The target is large ribosomal subunit protein uL23 from Spirochaetia, possibly a single domain of it: MDYNDVIIRPVLSEKSTELSESAKYVFRVSLKANKHMIKKAVKEIFNVTAERVNVLIVRGKQKRVRHQYGITPAWKKAIVTLKEGEKIDLFENQ

The starting binder is a nanobody, numbered sequentially along its chain: QVQLQESGGGLVQPGGSLRLSCAASGTGASFRYAGWYRQAPGKERELVASINSKGQTYYAESVEGRFTISRDNVKNTLYLQMNSLKPEDTAMYYCRDYITGSWGQGTQVTVSS

Co-folded model of the target and the binder:
């Protein structure tokens, strides 16, 4: 797999903001991505070193929109823990 | 909704230069973490250059020393200066904003005599 499509986008929420205080950052990644690919992509894109990467599959949930049922697509979540002293500025810097 | 639009592509002779621009329309794109990708016919899309919030840059080995990524935070525009162009640089070039996850539509760069 080409490393260029590994990291799809950050997951930005109140919970992920709290995690950033512990040098943990949450991303949506390709379903085909593994921990090695994610570590390399993090270095190439953000220029930081991941100390640990945890991956998990977030399964679809039943959702009702305008009297219709659907199941949201599954996606892969990566929680990236950076080496001490490194940060990714995802939330504020306007 | 954020839309990214590349410009500055075209036909150029080997050894020539081009400057690509990526303009954001709408709200949300900041180019705090941004990059340029390219895709040649029959090949996978590859990262060419990226820039982080501190201005630190990454370049693919094939373009190091020849290409320069930069941004203008006032104009909300991402740039790629491409010097010493070679035929193997021929590709569709795409910009990306990693905060929104958005891709541009692409601009064609063709290097041939």
């Amino acid at each position: 797999m080409d490393y260029n499509d590994v990291i799809i986008r950050p997951v930005l929420s109140e919970k992920s903001t709290e995690l950033s205080e512990s040098a943990k950052y949450v991303f949506r990644v390709s379903l085909k991505a593994n921990k090695h690919m994610i570590k390399k992509a993090v270095k190439e894109i953000f220029n930081v070193t991941a100390e640990r990467v945890n991956v998990l599959i977030v399964r679809g949930k039943q959702k009702r929109v305008r009297h219709q049922y659907g199941i949201t697509p599954a996606w892969k979540k990566a929680i990236v823990t950076l080496k001490e002293g490194e940060k990714i500025d995802l939330f504020e810097n306007q | 909704q954020v839309q990214l639009q590349e410009s500055g592509g075209g036909l150029v002779q080997p050894g020539g230069s081009l400057r690509l621009s990526c303009a954001a329309s709408g709200t949300g794109a900041s180019f705090r973490y941004a990059g340029w990708y390219r895709q040649a016919p029959g090949k996978e899309r590859e990262l060419v250059a990226s820039i982080n919030s501190k201005g630190q840059t990454y370049y693919a080995e094939s373009v190091e020393g020849r290409f320069t990524i930069s941004r203008d935070n006032v104009k909300n525009t991402l740039y790629l200066q491409m010097n010493s162009l070679k035929p193997e640089d021929t590709a569709m070039y795409y910009c990306r904003d990693y905060i929104t996850g958005s891709w541009g539509q692409g601009t064609q760069v063709t290097v041939s005599s």

All structures and binding outcomes here are computational estimates, and none has been measured.

## Y58F in CDR2

The binder's Y58 lies against the target's E44 and forms a hydrogen bond with it. Is it true that Y58F would leave binding unaffected?

Yes, predicted binding is essentially unchanged. F58 loses the hydrogen bond but still rests against E44, which suggests that the ring matters more than its hydroxyl. The starting sequence remains the working design.

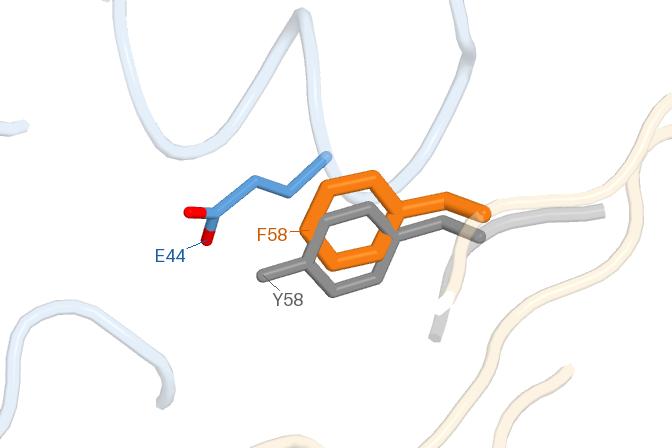
Y58F beside the target's E44, with the old side chain in gray, the new one in orange and target residues in blue. Only one of the repeated predictions is pictured each time, with dashes for its possible hydrogen bonds; the description keeps to bonds found in a majority of the models.

## R32F in CDR1

The binder's R32 makes a salt bridge with the target's D89 and a hydrogen bond to the backbone of L90. What would you expect from R32F?

Expect weaker binding. The mutant has no reliably modelled pose and is set aside. Phenylalanine offers neither a positive charge nor a side-chain hydrogen-bond donor, so it probably suits this acidic stretch poorly.

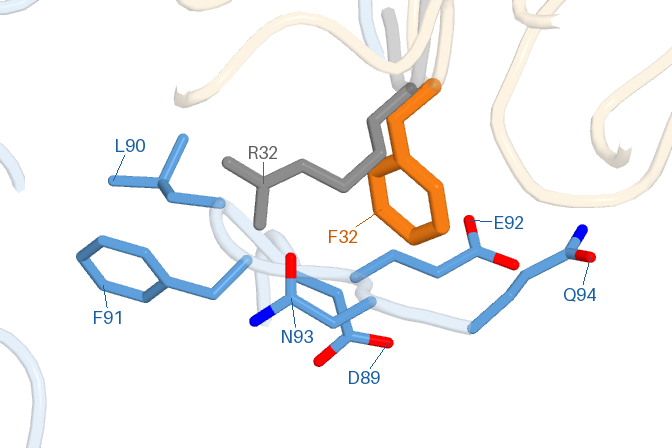
R32F with the target's D89 through Q94.

## N52W in CDR2

The binder's N52 hydrogen-bonds to the backbone of the target's F46. Is the N52W mutant likely to be a stronger binder than the working design, or a weaker one?

A weaker one, by prediction, and its placement on the target is uncertain. Tryptophan's large ring system may be unable to approach the backbone as a compact amide does. N52 stays.

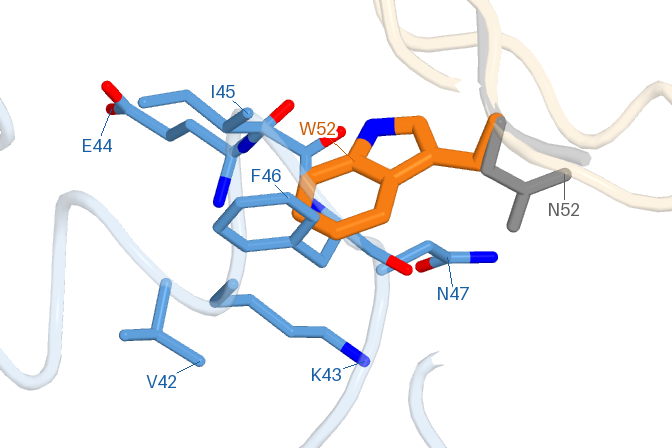
N52W laid onto the earlier pose, with the target's V42 through N47.

## Y33L in CDR1

The binder's Y33 touches the target's F46, I88 and D89, and hydrogen-bonds to the D89 backbone. Does the Y33L mutant hold onto the target as well?

No, it is predicted to hold on less well, and no dependable pose emerges. Leucine keeps hydrophobic character but lacks both a flat ring and a polar group, either of which may be needed here. The substitution is dropped.

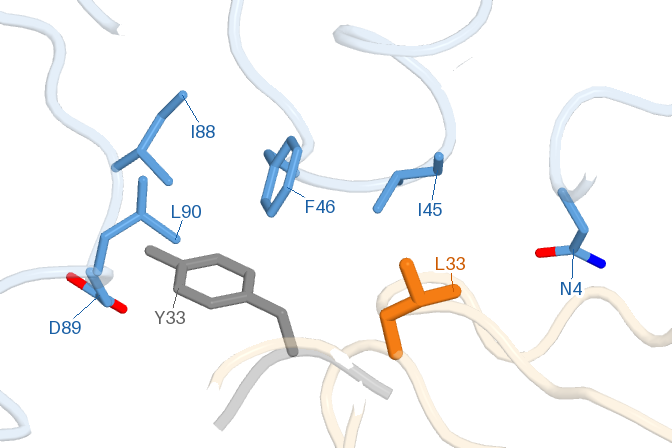
Y33L with the target's N4, I45, F46, I88, D89 and L90.

## Y33H in CDR1

The binder's Y33 is thus still in place against the target's F46, I88 and D89. Would Y33H leave binding unaffected?

No, predicted binding rises, and this mutant becomes the working design. H33 keeps the F46 contact and the hydrogen bond to the D89 backbone, while giving up the packing against I88 and D89. Elsewhere, the binder's N52 now nestles against F46, and its Q56 against the target's N47. A smaller ring that can still hydrogen-bond, unlike leucine, may let CDR2 settle closer.

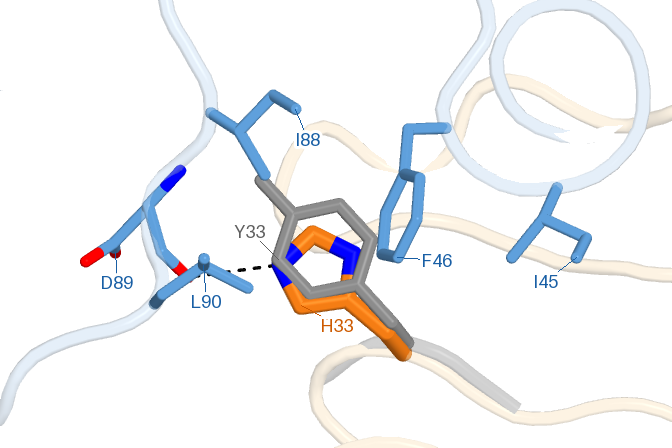
Y33H with the target's I45, F46, I88, D89 and L90.

## R32G in CDR1

In the new working design, the binder's R32 lies along the target's E92 and forms its salt bridge there. What should happen with R32G?

Expect binding to weaken. G32 makes no lasting contact with the target, so R32 is kept. Phenylalanine and glycine differ greatly in size, yet both lose out, which points to the missing positive charge as a shared cause.

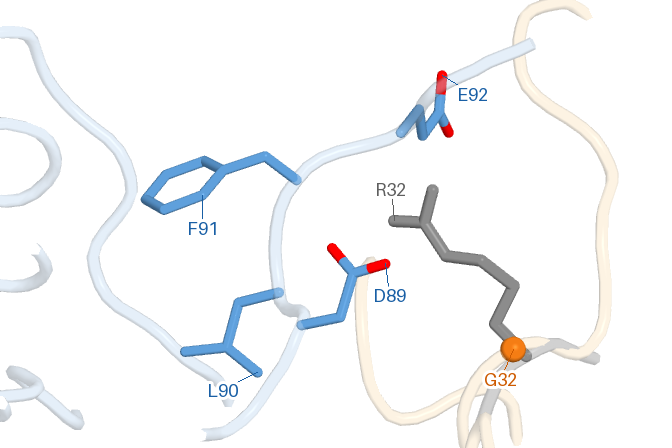
R32G with the target's D89, L90, F91 and E92.

## S53I in CDR2

The binder's S53 only grazes the target's D89. Which better describes the S53I mutant, a stronger binder or a weaker one?

A much weaker one in the prediction, with no trustworthy pose. So faint a contact does not explain so large a loss, though a branched hydrophobic group might crowd the aspartate or disturb the binder's loop. S53 is retained.

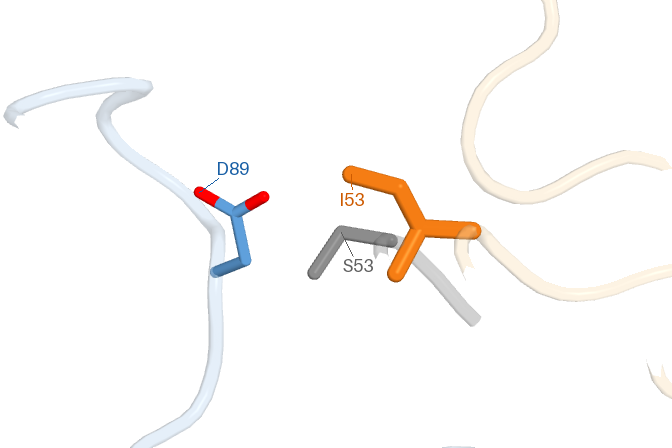
S53I beside the target's D89.

## N52S in CDR2

The binder's N52 now both touches the target's F46 and hydrogen-bonds to its backbone. With N52S, does the nanobody hold on as well as before?

No, its predicted hold is far weaker, and its position is unresolved. Serine is polar but may be too short to supply both interactions. Since tryptophan also fared worse, a close fit seems to matter, and N52 remains.

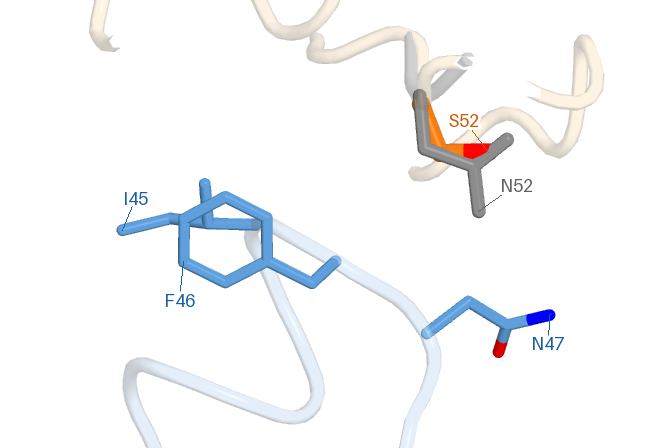
N52S laid onto the earlier pose, with the target's I45, F46 and N47.

## Y98I in CDR3

The binder's Y98 rests on I45, in a helix of the target. Is it true that Y98I would make no difference to binding?

No, computed binding strengthens. I98 contacts both I45 and the neighboring F46, so a compact, branched hydrocarbon appears to fit this hydrophobic patch better than tyrosine's long ring. The working design is now Y33H/Y98I.

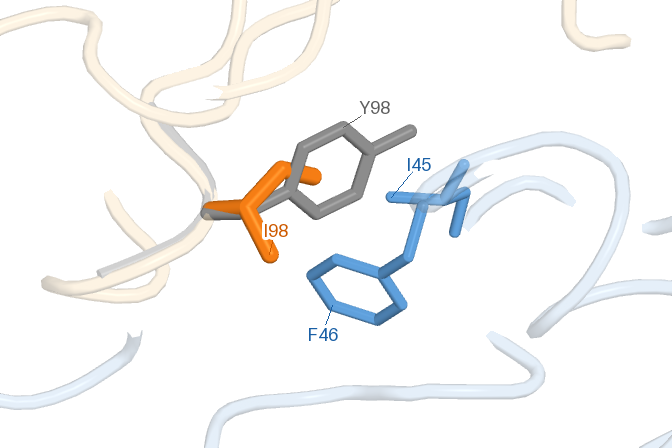
Y98I with the target's I45 and F46.

## N52M in CDR2

The binder's N52 keeps its packing and backbone hydrogen bond with the target's F46. What would you expect if N52M were applied?

Expect far weaker binding, with no convincing pose, so the mutant is discarded. Methionine could offer packing but cannot donate a side-chain hydrogen bond. Taken with tryptophan and serine, this suggests that the site needs asparagine's particular combination of length and polarity.

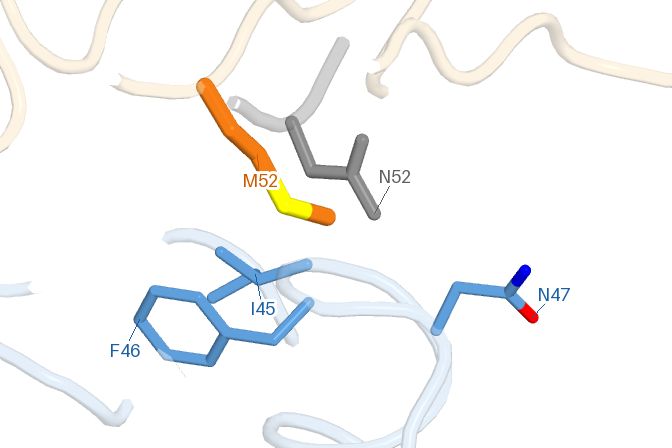
N52M with the target's I45, F46 and N47.

## I98T in CDR3

The binder's I98 sits against the target's I45 and F46. Does I98T make a stronger binder than the working design, or a weaker one?

A far weaker one is predicted, and it cannot be placed with confidence. Threonine is branched like isoleucine, but it is shorter and brings a hydroxyl to a hydrophobic surface. Branching alone is apparently not enough, and I98 stays.

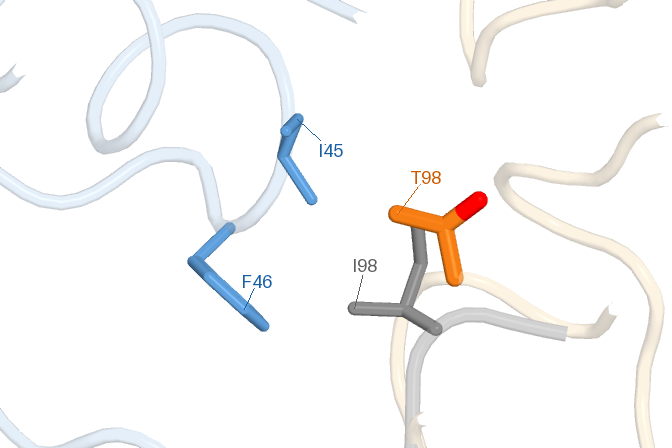
I98T with the target's I45 and F46.

## G28L in CDR1

The binder's G28 has no persistent contact with the target. Does the G28L mutant bind as well as the working design?

No, modelled binding is much weaker. L28 does reach the target's F91, but the nanobody's pose shifts. The new contact may come at the expense of the existing fit, or the loop may need glycine's flexibility. G28 is kept.

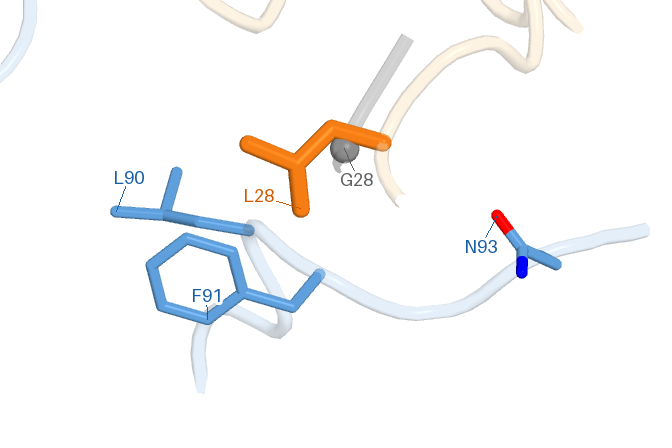
G28L with the target's L90, F91 and N93, the old binder laid onto the new pose.

## T100P in CDR3

The binder's T100 just brushes R9, in a strand of the target. Would T100P leave binding as it is?

No, predicted binding drops sharply, and no reliable pose is found. The light contact with R9 hardly accounts for this. Proline restricts the backbone and removes its NH, which could distort the loop carrying the binder's I98 and I99. The working design keeps T100.

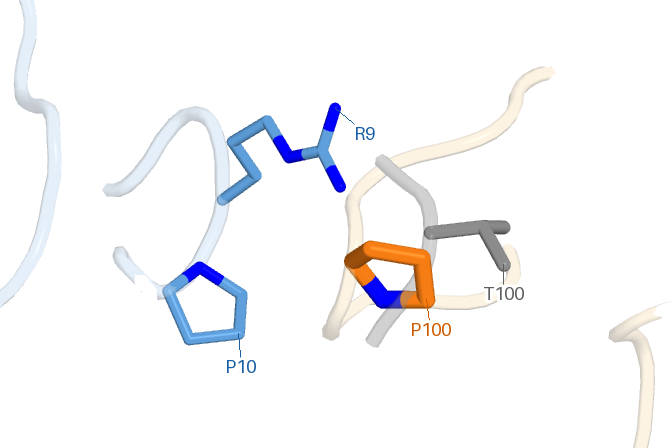
T100P laid onto the earlier pose, with the target's R9 and P10.

## S30T in CDR1

The binder's S30 makes only glancing contact with the target's E92. What outcome would you expect from S30T?

Expect weaker binding. T30 has no consistent contact with the target. The contacts say little about why, although the extra methyl group could alter the local shape of CDR1. The substitution is not carried forward.

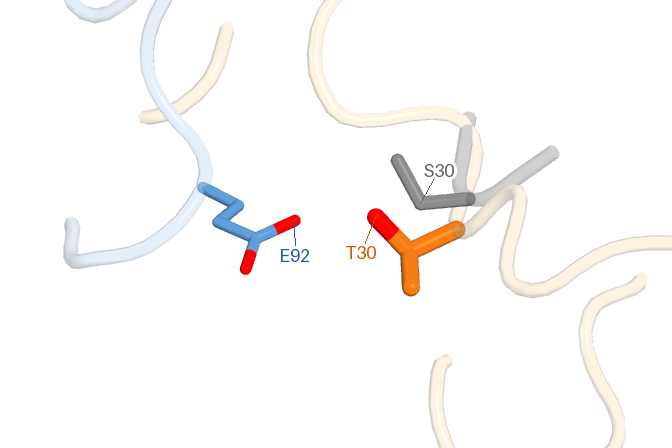
S30T near the target's E92.

## R96K in CDR3

The binder's R96 hydrogen-bonds to the backbone of the target's N4, I7 and I8, and also leans on I8. Is the R96K mutant the stronger binder or the weaker?

The stronger, according to the prediction. K96 keeps the hydrogen bonds to I7 and I8 but loses the N4 bond and the packing against I8. These losses do not explain a gain; perhaps lysine's smaller charged tip fits among the backbone carbonyls with less strain. R96K joins the working design.

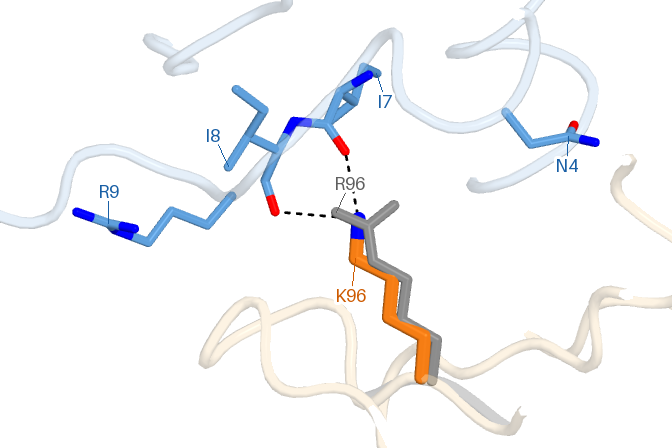
R96K with the target's N4, I7, I8 and R9.

## Y58I in CDR2

The binder's Y58 still lies against the target's E44 and hydrogen-bonds to it. Does the nanobody hold on as well with Y58I?

No, it is predicted to hold on far less well, with no settled pose. Phenylalanine was tolerated in the starting design, so the lost hydroxyl is unlikely to be the main cause. A broad, flat ring probably covers E44 in a way isoleucine cannot. Y58 stays.

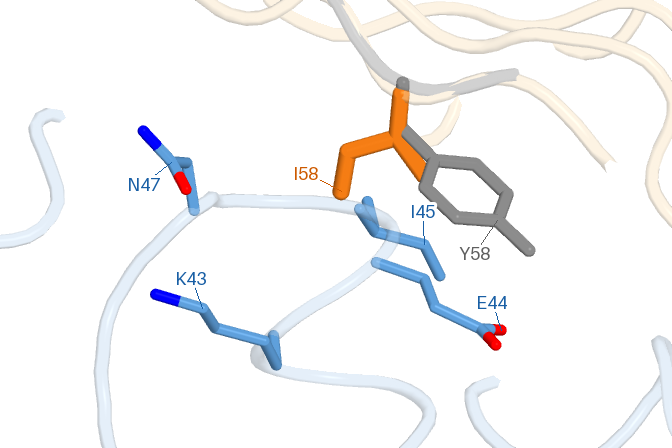
Y58I laid onto the earlier pose, with the target's K43, E44, I45 and N47.

## I99T in CDR3

The binder's I99 presses against L90, in a loop of the target. Is it true that I99T would leave binding untouched?

No, computed binding falls steeply, and the pose becomes uncertain. As at position 98, the smaller, more polar threonine is probably a poor partner for a hydrophobic side chain. I99 is retained.

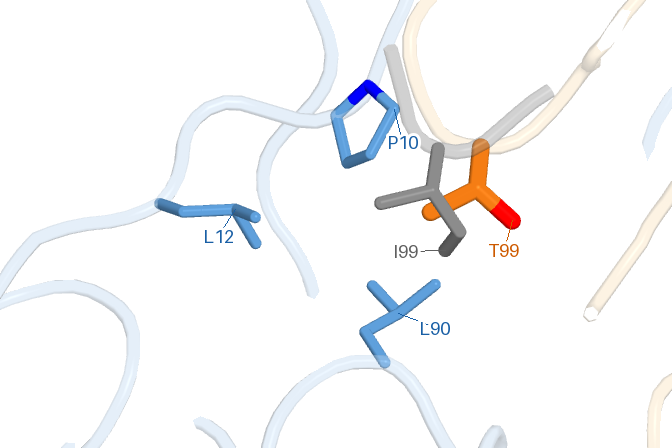
I99T laid onto the earlier pose, with the target's P10, L12 and L90.

## What the target wants from a binder

The best design overall carries Y33H/R96K/Y98I. It is predicted to bind far better than the starting nanobody, with moderate confidence in the modelled interface.

Its sequence is: QVQLQESGGGLVQPGGSLRLSCAASGTGASFRHAGWYRQAPGKERELVASINSKGQTYYAESVEGRFTISRDNVKNTLYLQMNSLKPEDTAMYYCKDIITGSWGQGTQVTVSS

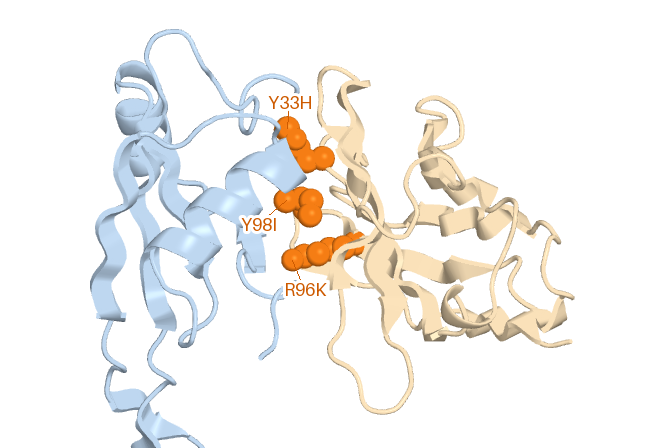
The final complex, with the target in pale blue, the binder in pale orange and the substituted side chains as orange spheres.

The predictions favor hydrophobic cover for the target's I45, F46 and L90, supplied by isoleucines at binder positions 98 and 99. Around these they favor polar groups that reach the target's backbone: a small polar ring, H33, for D89; an asparagine, N52, for F46; and a lysine, K96, for I7 and I8. H33 and N52 also help cover F46.

They also favor an aromatic ring at binder position 58 against the target's E44, with the hydroxyl apparently optional, and a positive charge at position 32 near D89 and E92. In the final model, R32 pairs with D89. The binder's S50 hydrogen-bonds to the E44 backbone, Q56 to N47, and the framework's Y37 and L47 touch N4, but these binder positions were never varied.

The predictions argue against threonine at binder position 98 or 99, an aliphatic side chain at 33 or 58, and losing R32 or N52. They also discourage treating the margins as free space: added bulk at G28, S30 or S53, or proline at T100, weakens predicted binding even though those binder residues make little or no contact with the target.